Interviewer: The target is the ribonuclease P protein component from the Patescibacteria group: MLPKMHRLKSSRDFNKVFKGGKTADNLFLKIKFLKNRQNVTRFGFIIGIKFSKRAAIRNLIKRRLRAAASSLFKETKPGFDIVIWPKEAVKKETDYQALLIHLKGLLNKNDLLFI

The starting binder is a nanobody, numbered sequentially along its chain: QVQLVESGGGLVQPGGSLRLSCAASGFSISSSSILALGWFRQAPGQGLEAVAAISTGYGYTYYADSVKGRFTISRDNSKNTLYLQMNSLRAEDTAVYYCAAMDSDSASYRRRFAYWGQGTLVTVSS

Predicted complex (target, then binder):
Amino acid sequence: MLPKMHRLKSSRDFNKVFKGGKTADNLFLKIKFLKNRQNVTRFGFIIGIKFSKRAAIRNLIKRRLRAAASSLFKETKPGFDIVIWPKEAVKKETDYQALLIHLKGLLNKNDLLFI
Amino acid sequence: QVQLVESGGGLVQPGGSLRLSCAASGFSISSSSILALGWFRQAPGQGLEAVAAISTGYGYTYYADSVKGRFTISRDNSKNTLYLQMNSLRAEDTAVYYCAAMDSDSASYRRRFAYWGQGTLVTVSS
Repeated sequence: MLPKMHRLKSSRDFNKVFKGGKTADNLFLKIKFLKNRQNVTRFGFIIGIKFSKRAAIRNLIKRRLRAAASSLFKETKPGFDIVIWPKEAVKKETDYQALLIHLKGLLNKNDLLFI
Repeated sequence: QVQLVESGGGLVQPGGSLRLSCAASGFSISSSSILALGWFRQAPGQGLEAVAAISTGYGYTYYADSVKGRFTISRDNSKNTLYLQMNSLRAEDTAVYYCAAMDSDSASYRRRFAYWGQGTLVTVSS
């Protein structure tokens, strides 16, 4: 489980990332990331009705993305706020391992992995 | 002037142990401007490989899969020194080992290991 100190929570903090963050994506995921003033990286997730009208699917994918971030947060460079969106290629059949591979790849491409 | 100096390298037999030290000067390894400390290595003919790292805020550690369970990163803030304890050494651990520090660069979207030592050679051979 992703610890609370690694969760982006307030709408103000999300809005800072939306306004000032750098955007990157691959086929499956979009991220926006911004340096914060802390020494810990925080993750936020946006899975809205535009992605799926079915709440059960949105909750399932959110749960899997949060699990993927929980596997990666110790490898992620400190001091960023990172917001993650699933793109259209992500389906209810897209499992945790697939999301993990895609999220890790996107973080790596954007020099966000610690090592 | 910021400086990192490695020591403790040498020749050791397979299965043996070494402890590397990295003495920092010109900055404190516990400073809020230092986000992480790490050990890297470069084997002959190979690229640079990350071995282990520690975040300075919460003390999270990272290890390459090839060294997990054998190597331990640690630090002593009072001596301004980073350590790498290397146990159960193998021939493939032969490399020049570098310590490095990641600073907080408020003007950049990138956070990089910016300060590097000169390296210390570890040779594992029978």

Where does it sit?

Designer: Its CDR2 loop meets target His6, Phe73 and Lys74, while CDR3 lies against target Lys35 and the stretch from Lys77 to Phe80. All three CDRs touch target Phe114. These structures and all binding outcomes are computed predictions, not measurements.

Interviewer: Binder substitutions Gly57→Glu and Met102→Gln would impair recognition. True?

Designer: True, as predicted. Met102 rests against target Lys77 and Phe114, and Gly57 grazes target Asn39. The mutant has no reliable pose, and neither substitution can be blamed alone. The start remains the parent, meaning the best design so far.

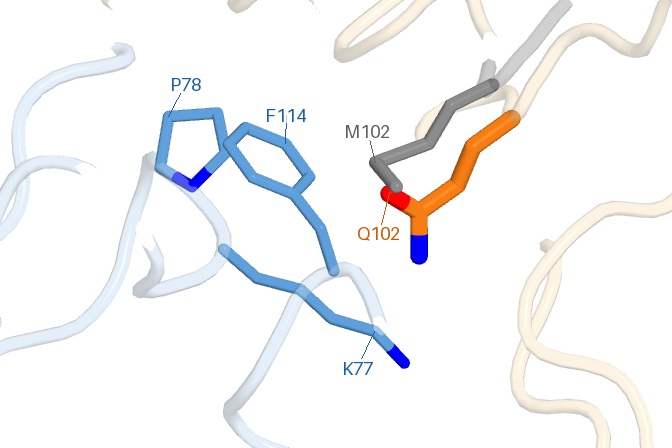
Met102→Gln near target Lys77, Pro78 and Phe114, with the old side chain gray, the new one orange and target residues blue. In every panel, a dashed line is a polar contact in that particular model; the discussion ignores those that don't recur across predictions.

Interviewer: Briefly, what do Tyr62→Lys and Ala107→Glu do to binding?

Designer: Improve it, in the model. Lys62 keeps tyrosine's contact with target Ile115 and adds a salt bridge to target Glu75. Ala107 skims target Lys35, whereas Glu107 finds no steady partner, and binder Met102 loses target Phe114. The new charge pair may explain the gain, though it isn't isolated. Both substitutions carry forward.

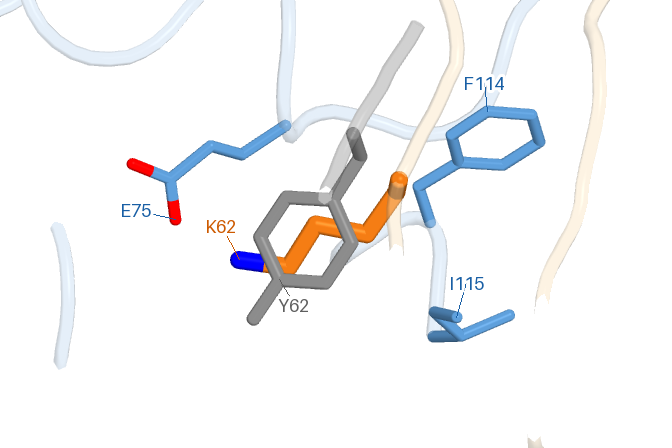
Tyr62→Lys beside target Glu75, Phe114 and Ile115.

Interviewer: Do Ser106→Val and Arg111→Lys give stronger binding than the parent's?

Designer: No, predicted binding weakens greatly, with no dependable pose. In the parent's CDR3, Ser106's backbone hydrogen-bonds to target Lys35. Arg111 lies against target Lys35 and Phe80 and bonds to the target backbone at Asn36 and Gly79. Lysine probably cannot reproduce that network, though valine may also hurt.

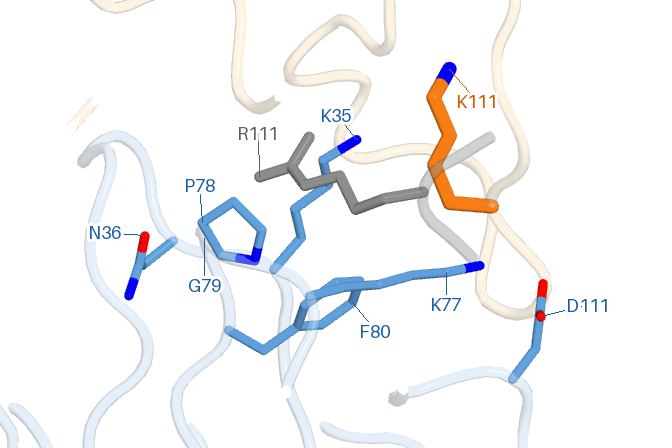
Arg111→Lys among target Lys35, Asn36, Gly79 and Phe80.

Interviewer: Leu35→Ile with Tyr60→Asp would harm recognition. Is that so?

Designer: Yes, severely in the prediction. Leu35, in CDR1, contacts target Asn39 and Pro78. Tyr60 hydrogen-bonds to target His6 and covers target Phe73 and Lys74. The mutant cannot be placed reliably, perhaps because a short acid replaces the ring.

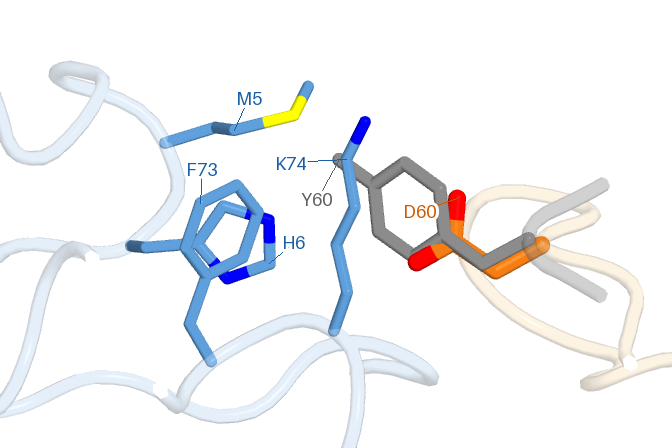
Tyr60→Asp near target His6, Phe73 and Lys74.

Interviewer: Sum up the effect of Gly57→Leu.

Designer: A steep predicted decline, with no settled pose. Glycine's faint touch on target Asn39 doesn't explain it. CDR2 may need the backbone angles or tight spacing that glycine allows.

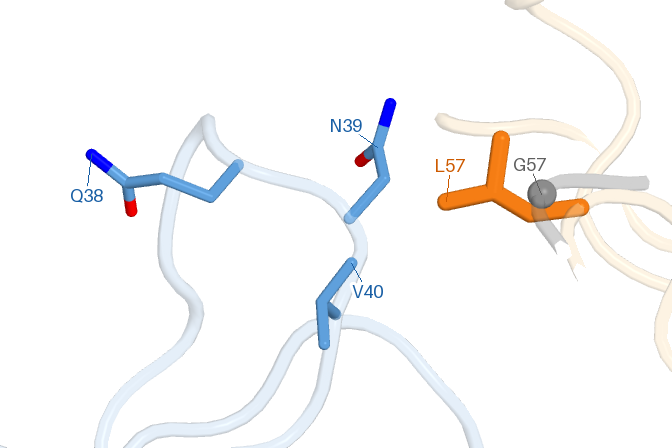
Gly57→Leu beside target Gln38, Asn39 and Val40.

Interviewer: Do Ala36→Arg and Gly57→Asn strengthen binding?

Designer: No, modelled binding is far weaker and the pose uncertain. Ala36, in CDR1, sits against target Phe114, where a long, charged side chain may not fit. Losing the glycine could also account for it.

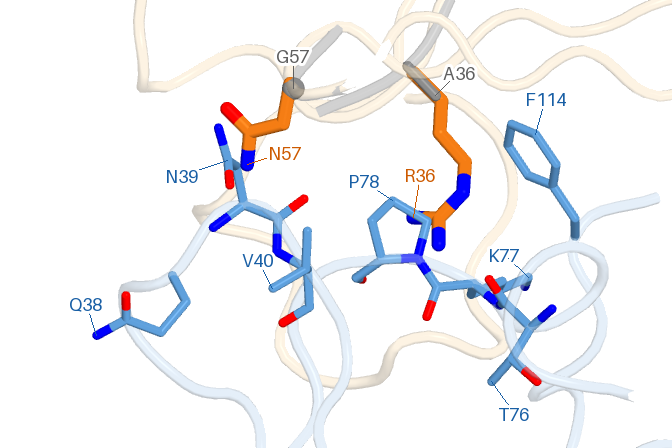
Ala36→Arg and Gly57→Asn, laid onto the parent's pose, near target Asn39, Pro78 and Phe114.

Interviewer: Phe113→Trp would impair recognition. True?

Designer: True, the predicted loss is large, and no convincing pose emerges. This CDR3 residue only brushes target Phe114, so contacts explain little. The larger ring might disturb the loop.

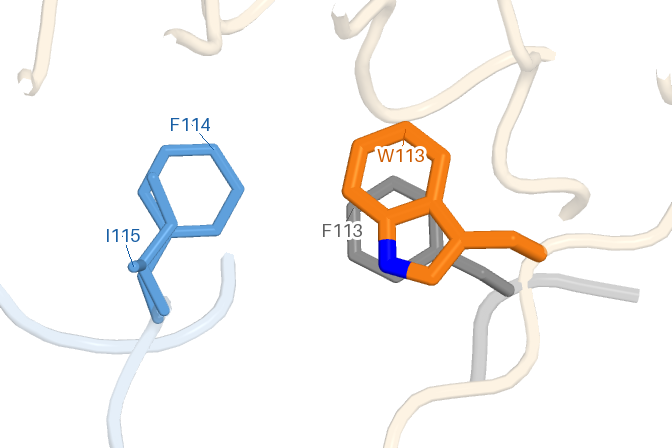
Phe113→Trp near target Phe114 and Ile115.

Interviewer: In a phrase, what follows from Leu35→Tyr?

Designer: A sharp computed decline. Leucine fits against target Asn39 and Pro78, while the mutant has no clear placement. Tyrosine may be too bulky there.

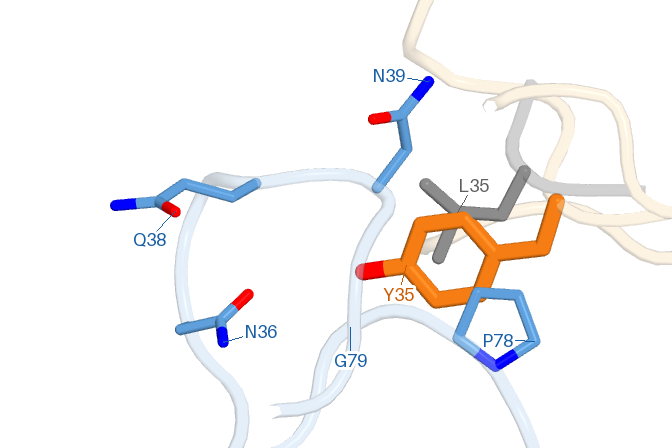
Leu35→Tyr beside target Asn39, Pro78 and Gly79.

Interviewer: Does Ile54→Trp with Tyr60→Gln outbind the parent?

Designer: No, it is expected to bind far more weakly, and its pose is unresolved. Ile54 scarcely reaches target Phe114, but tryptophan could crowd CDR2. Glutamine also removes the ring lying on target Phe73 and Lys74. Either could be responsible.

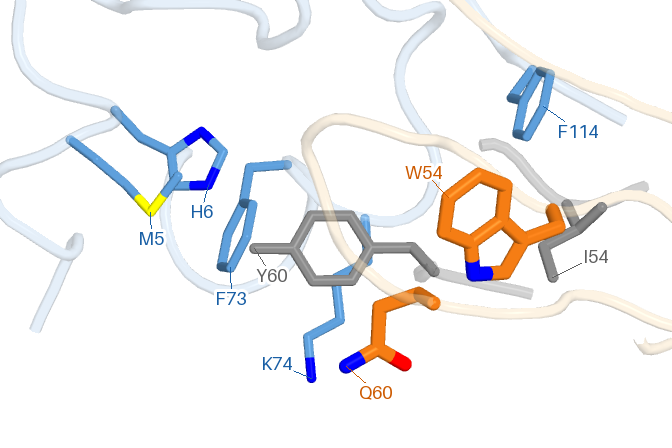
Ile54→Trp and Tyr60→Gln with target His6, Phe73, Lys74 and Phe114.

Interviewer: Gly57→Asp with Arg110→Asn would weaken recognition. Agreed?

Designer: Agreed, heavily in the model, leaving no trustworthy pose. Binder Arg110 leans on target Asp111, so shortening and neutralizing it may cost something, but the missing glycine could be enough.

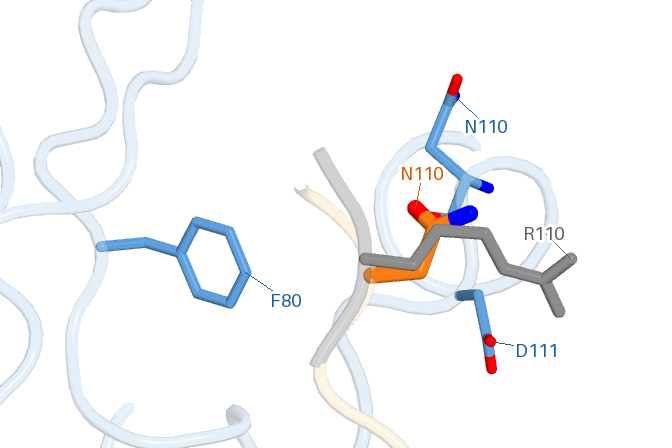
Arg110→Asn near target Phe80, Asn110 and Asp111.

Interviewer: What is the short verdict on Arg111→Glu?

Designer: A large predicted decline, with no stable placement. Binder Arg111 sits near the positive target Lys35, so an acid might look attractive. But glutamate cannot donate arginine's hydrogen bonds to the target backbone, and those bonds and the packing apparently outweigh the repulsion.

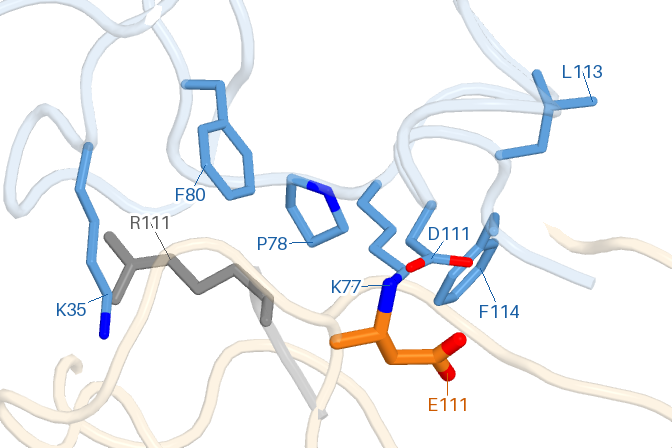
Arg111→Glu among target Lys35, Lys77, Pro78 and Phe80.

Interviewer: Does Ser55→Gln bring stronger binding?

Designer: Yes, much stronger predicted binding. Serine, in CDR2, contacts only target Phe114. Glutamine keeps that, adds target Pro78 and hydrogen-bonds to the target backbone at Lys74 and Thr76. Its longer reach seems to more than repay two losses: binder Lys62's salt bridge and binder Met102's contact with target Lys77. This mutant becomes the parent.

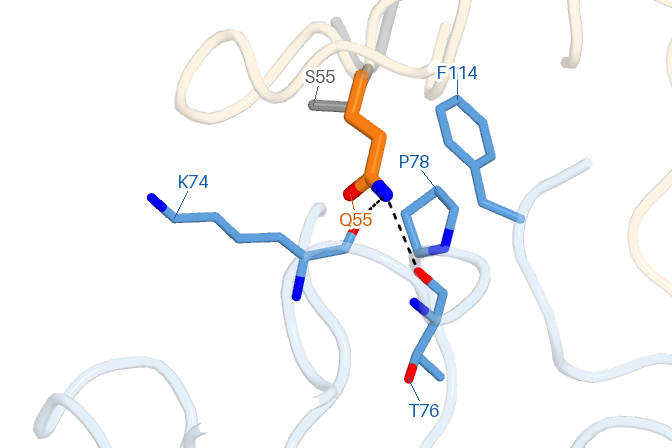
Ser55→Gln with target Lys74, Thr76, Pro78 and Phe114.

Interviewer: Gln55→Phe would impair recognition. True?

Designer: True, by a wide predicted margin, and the pose becomes uncertain. A phenyl ring cannot make the amide's hydrogen bonds to the target backbone, and it may also be too large.

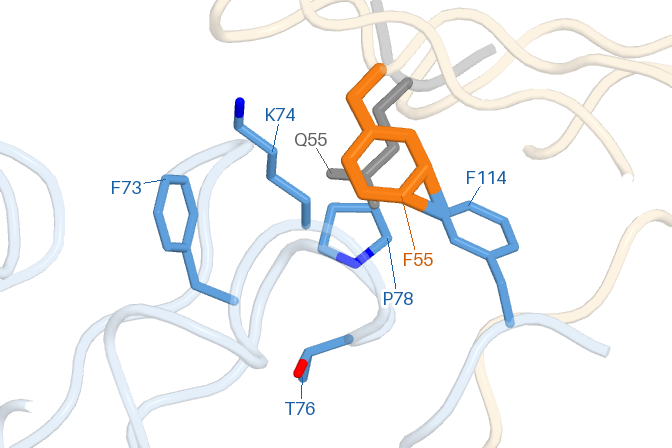
Gln55→Phe near target Lys74, Thr76, Pro78 and Phe114.

Interviewer: Describe Ala53→Trp with Arg110→Asp.

Designer: A major computed decline, without a credible pose. Ala53 nestles against target Phe114 and Ile115, where tryptophan probably clashes. Binder Arg110 lightly touches target Lys35, Phe80 and Asp111, and the last could repel an aspartate. The two effects cannot be separated.

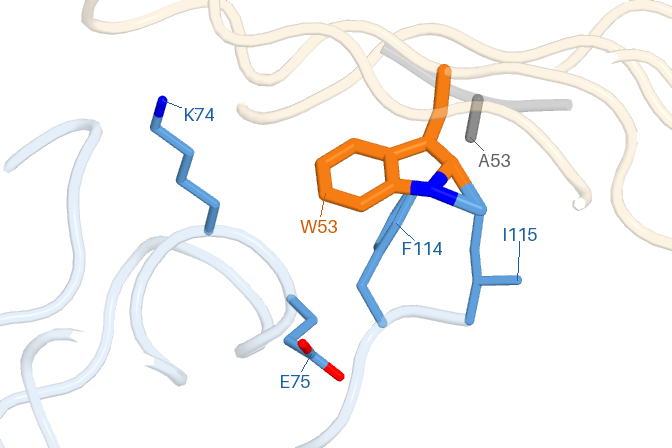
Ala53→Trp beside target Glu75, Phe114 and Ile115.

Interviewer: Do Tyr60→Gln and Glu107→Val tighten binding?

Designer: No, predicted binding falls steeply. Gln60 keeps target Lys74 but loses target His6 and Phe73. Val107 gains a backbone hydrogen bond to target Lys35, which glutamate only grazes. Binder Tyr58 trades target Val40 for His6 and Phe73, and binder Lys62 bonds to target Phe114's backbone. These gains seemingly cannot replace Tyr60, though valine may share the blame.

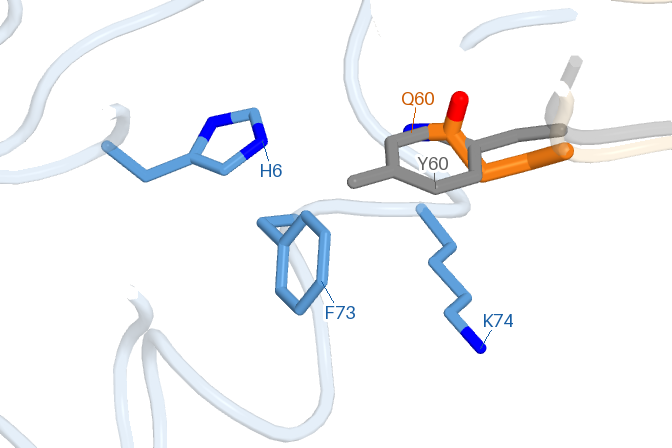
Tyr60→Gln with target His6, Phe73 and Lys74.

Interviewer: Ser106→Asp with Glu107→Ala would hurt recognition. True?

Designer: Not true; predicted recognition improves, and both are kept. Position 106 retains its backbone hydrogen bond to target Lys35, and position 107 still just skims that lysine. Binder Tyr109 gains contact with target Phe33, and binder Phe113 with target Phe114. Aspartate may suit the nearby positive charge, but no salt bridge appears, and neither substitution earns sole credit.

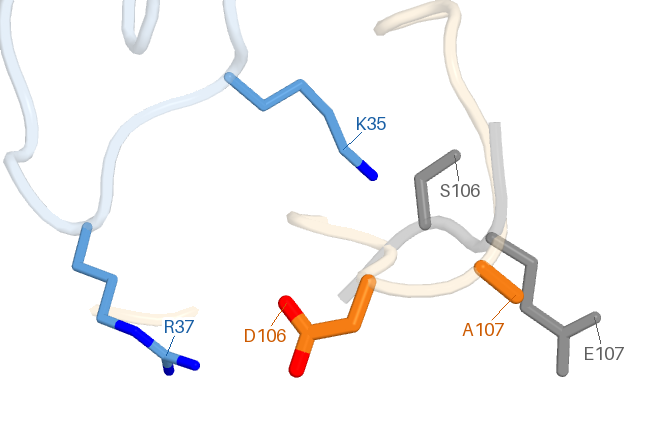
Ser106→Asp and Glu107→Ala near target Lys35 and Arg37.

Interviewer: Which design ranks highest overall?

Designer: That last mutant: QVQLVESGGGLVQPGGSLRLSCAASGFSISSSSILALGWFRQAPGQGLEAVAAIQTGYGYTKYADSVKGRFTISRDNSKNTLYLQMNSLRAEDTAVYYCAAMDSDDASYRRRFAYWGQGTLVTVSS

It differs from the start by Ser55→Gln, Tyr62→Lys and Ser106→Asp. Its predicted binding is far better, and the modelled interface is moderately confident.

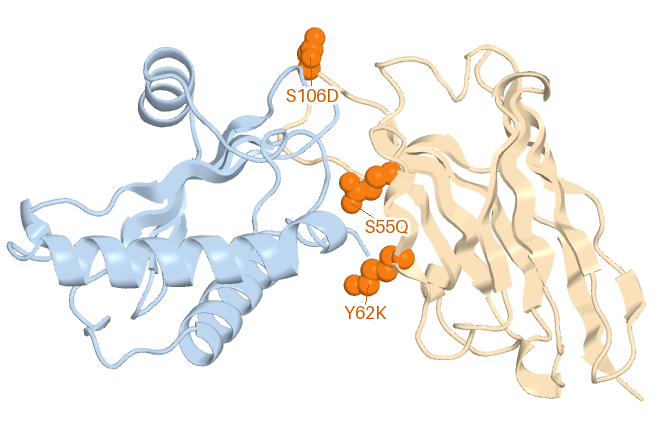
The whole final complex, with the target pale blue, the binder pale orange and side chains that differ from the start as orange spheres.

Interviewer: So what does this target want from a binder?

Designer: The predictions favor long side chains that hydrogen-bond to its backbone, most clearly binder Gln55 and Arg111. They also favor glycine at binder position 57, leucine at 35 against target Pro78, and phenylalanine at 113 against target Phe114.

Evidence from paired substitutions is less certain. It supports binder Tyr60 across target His6, Phe73 and Lys74, and small residues at binder 36 and 53 beside target Phe114. It also supports binder Lys62 facing target Glu75, and binder Asp106 near target Lys35.

The predictions argue against adding bulky rings around target Phe114 and Pro78, replacing the glycine at 57, or reversing a charge merely because a like charge lies close by.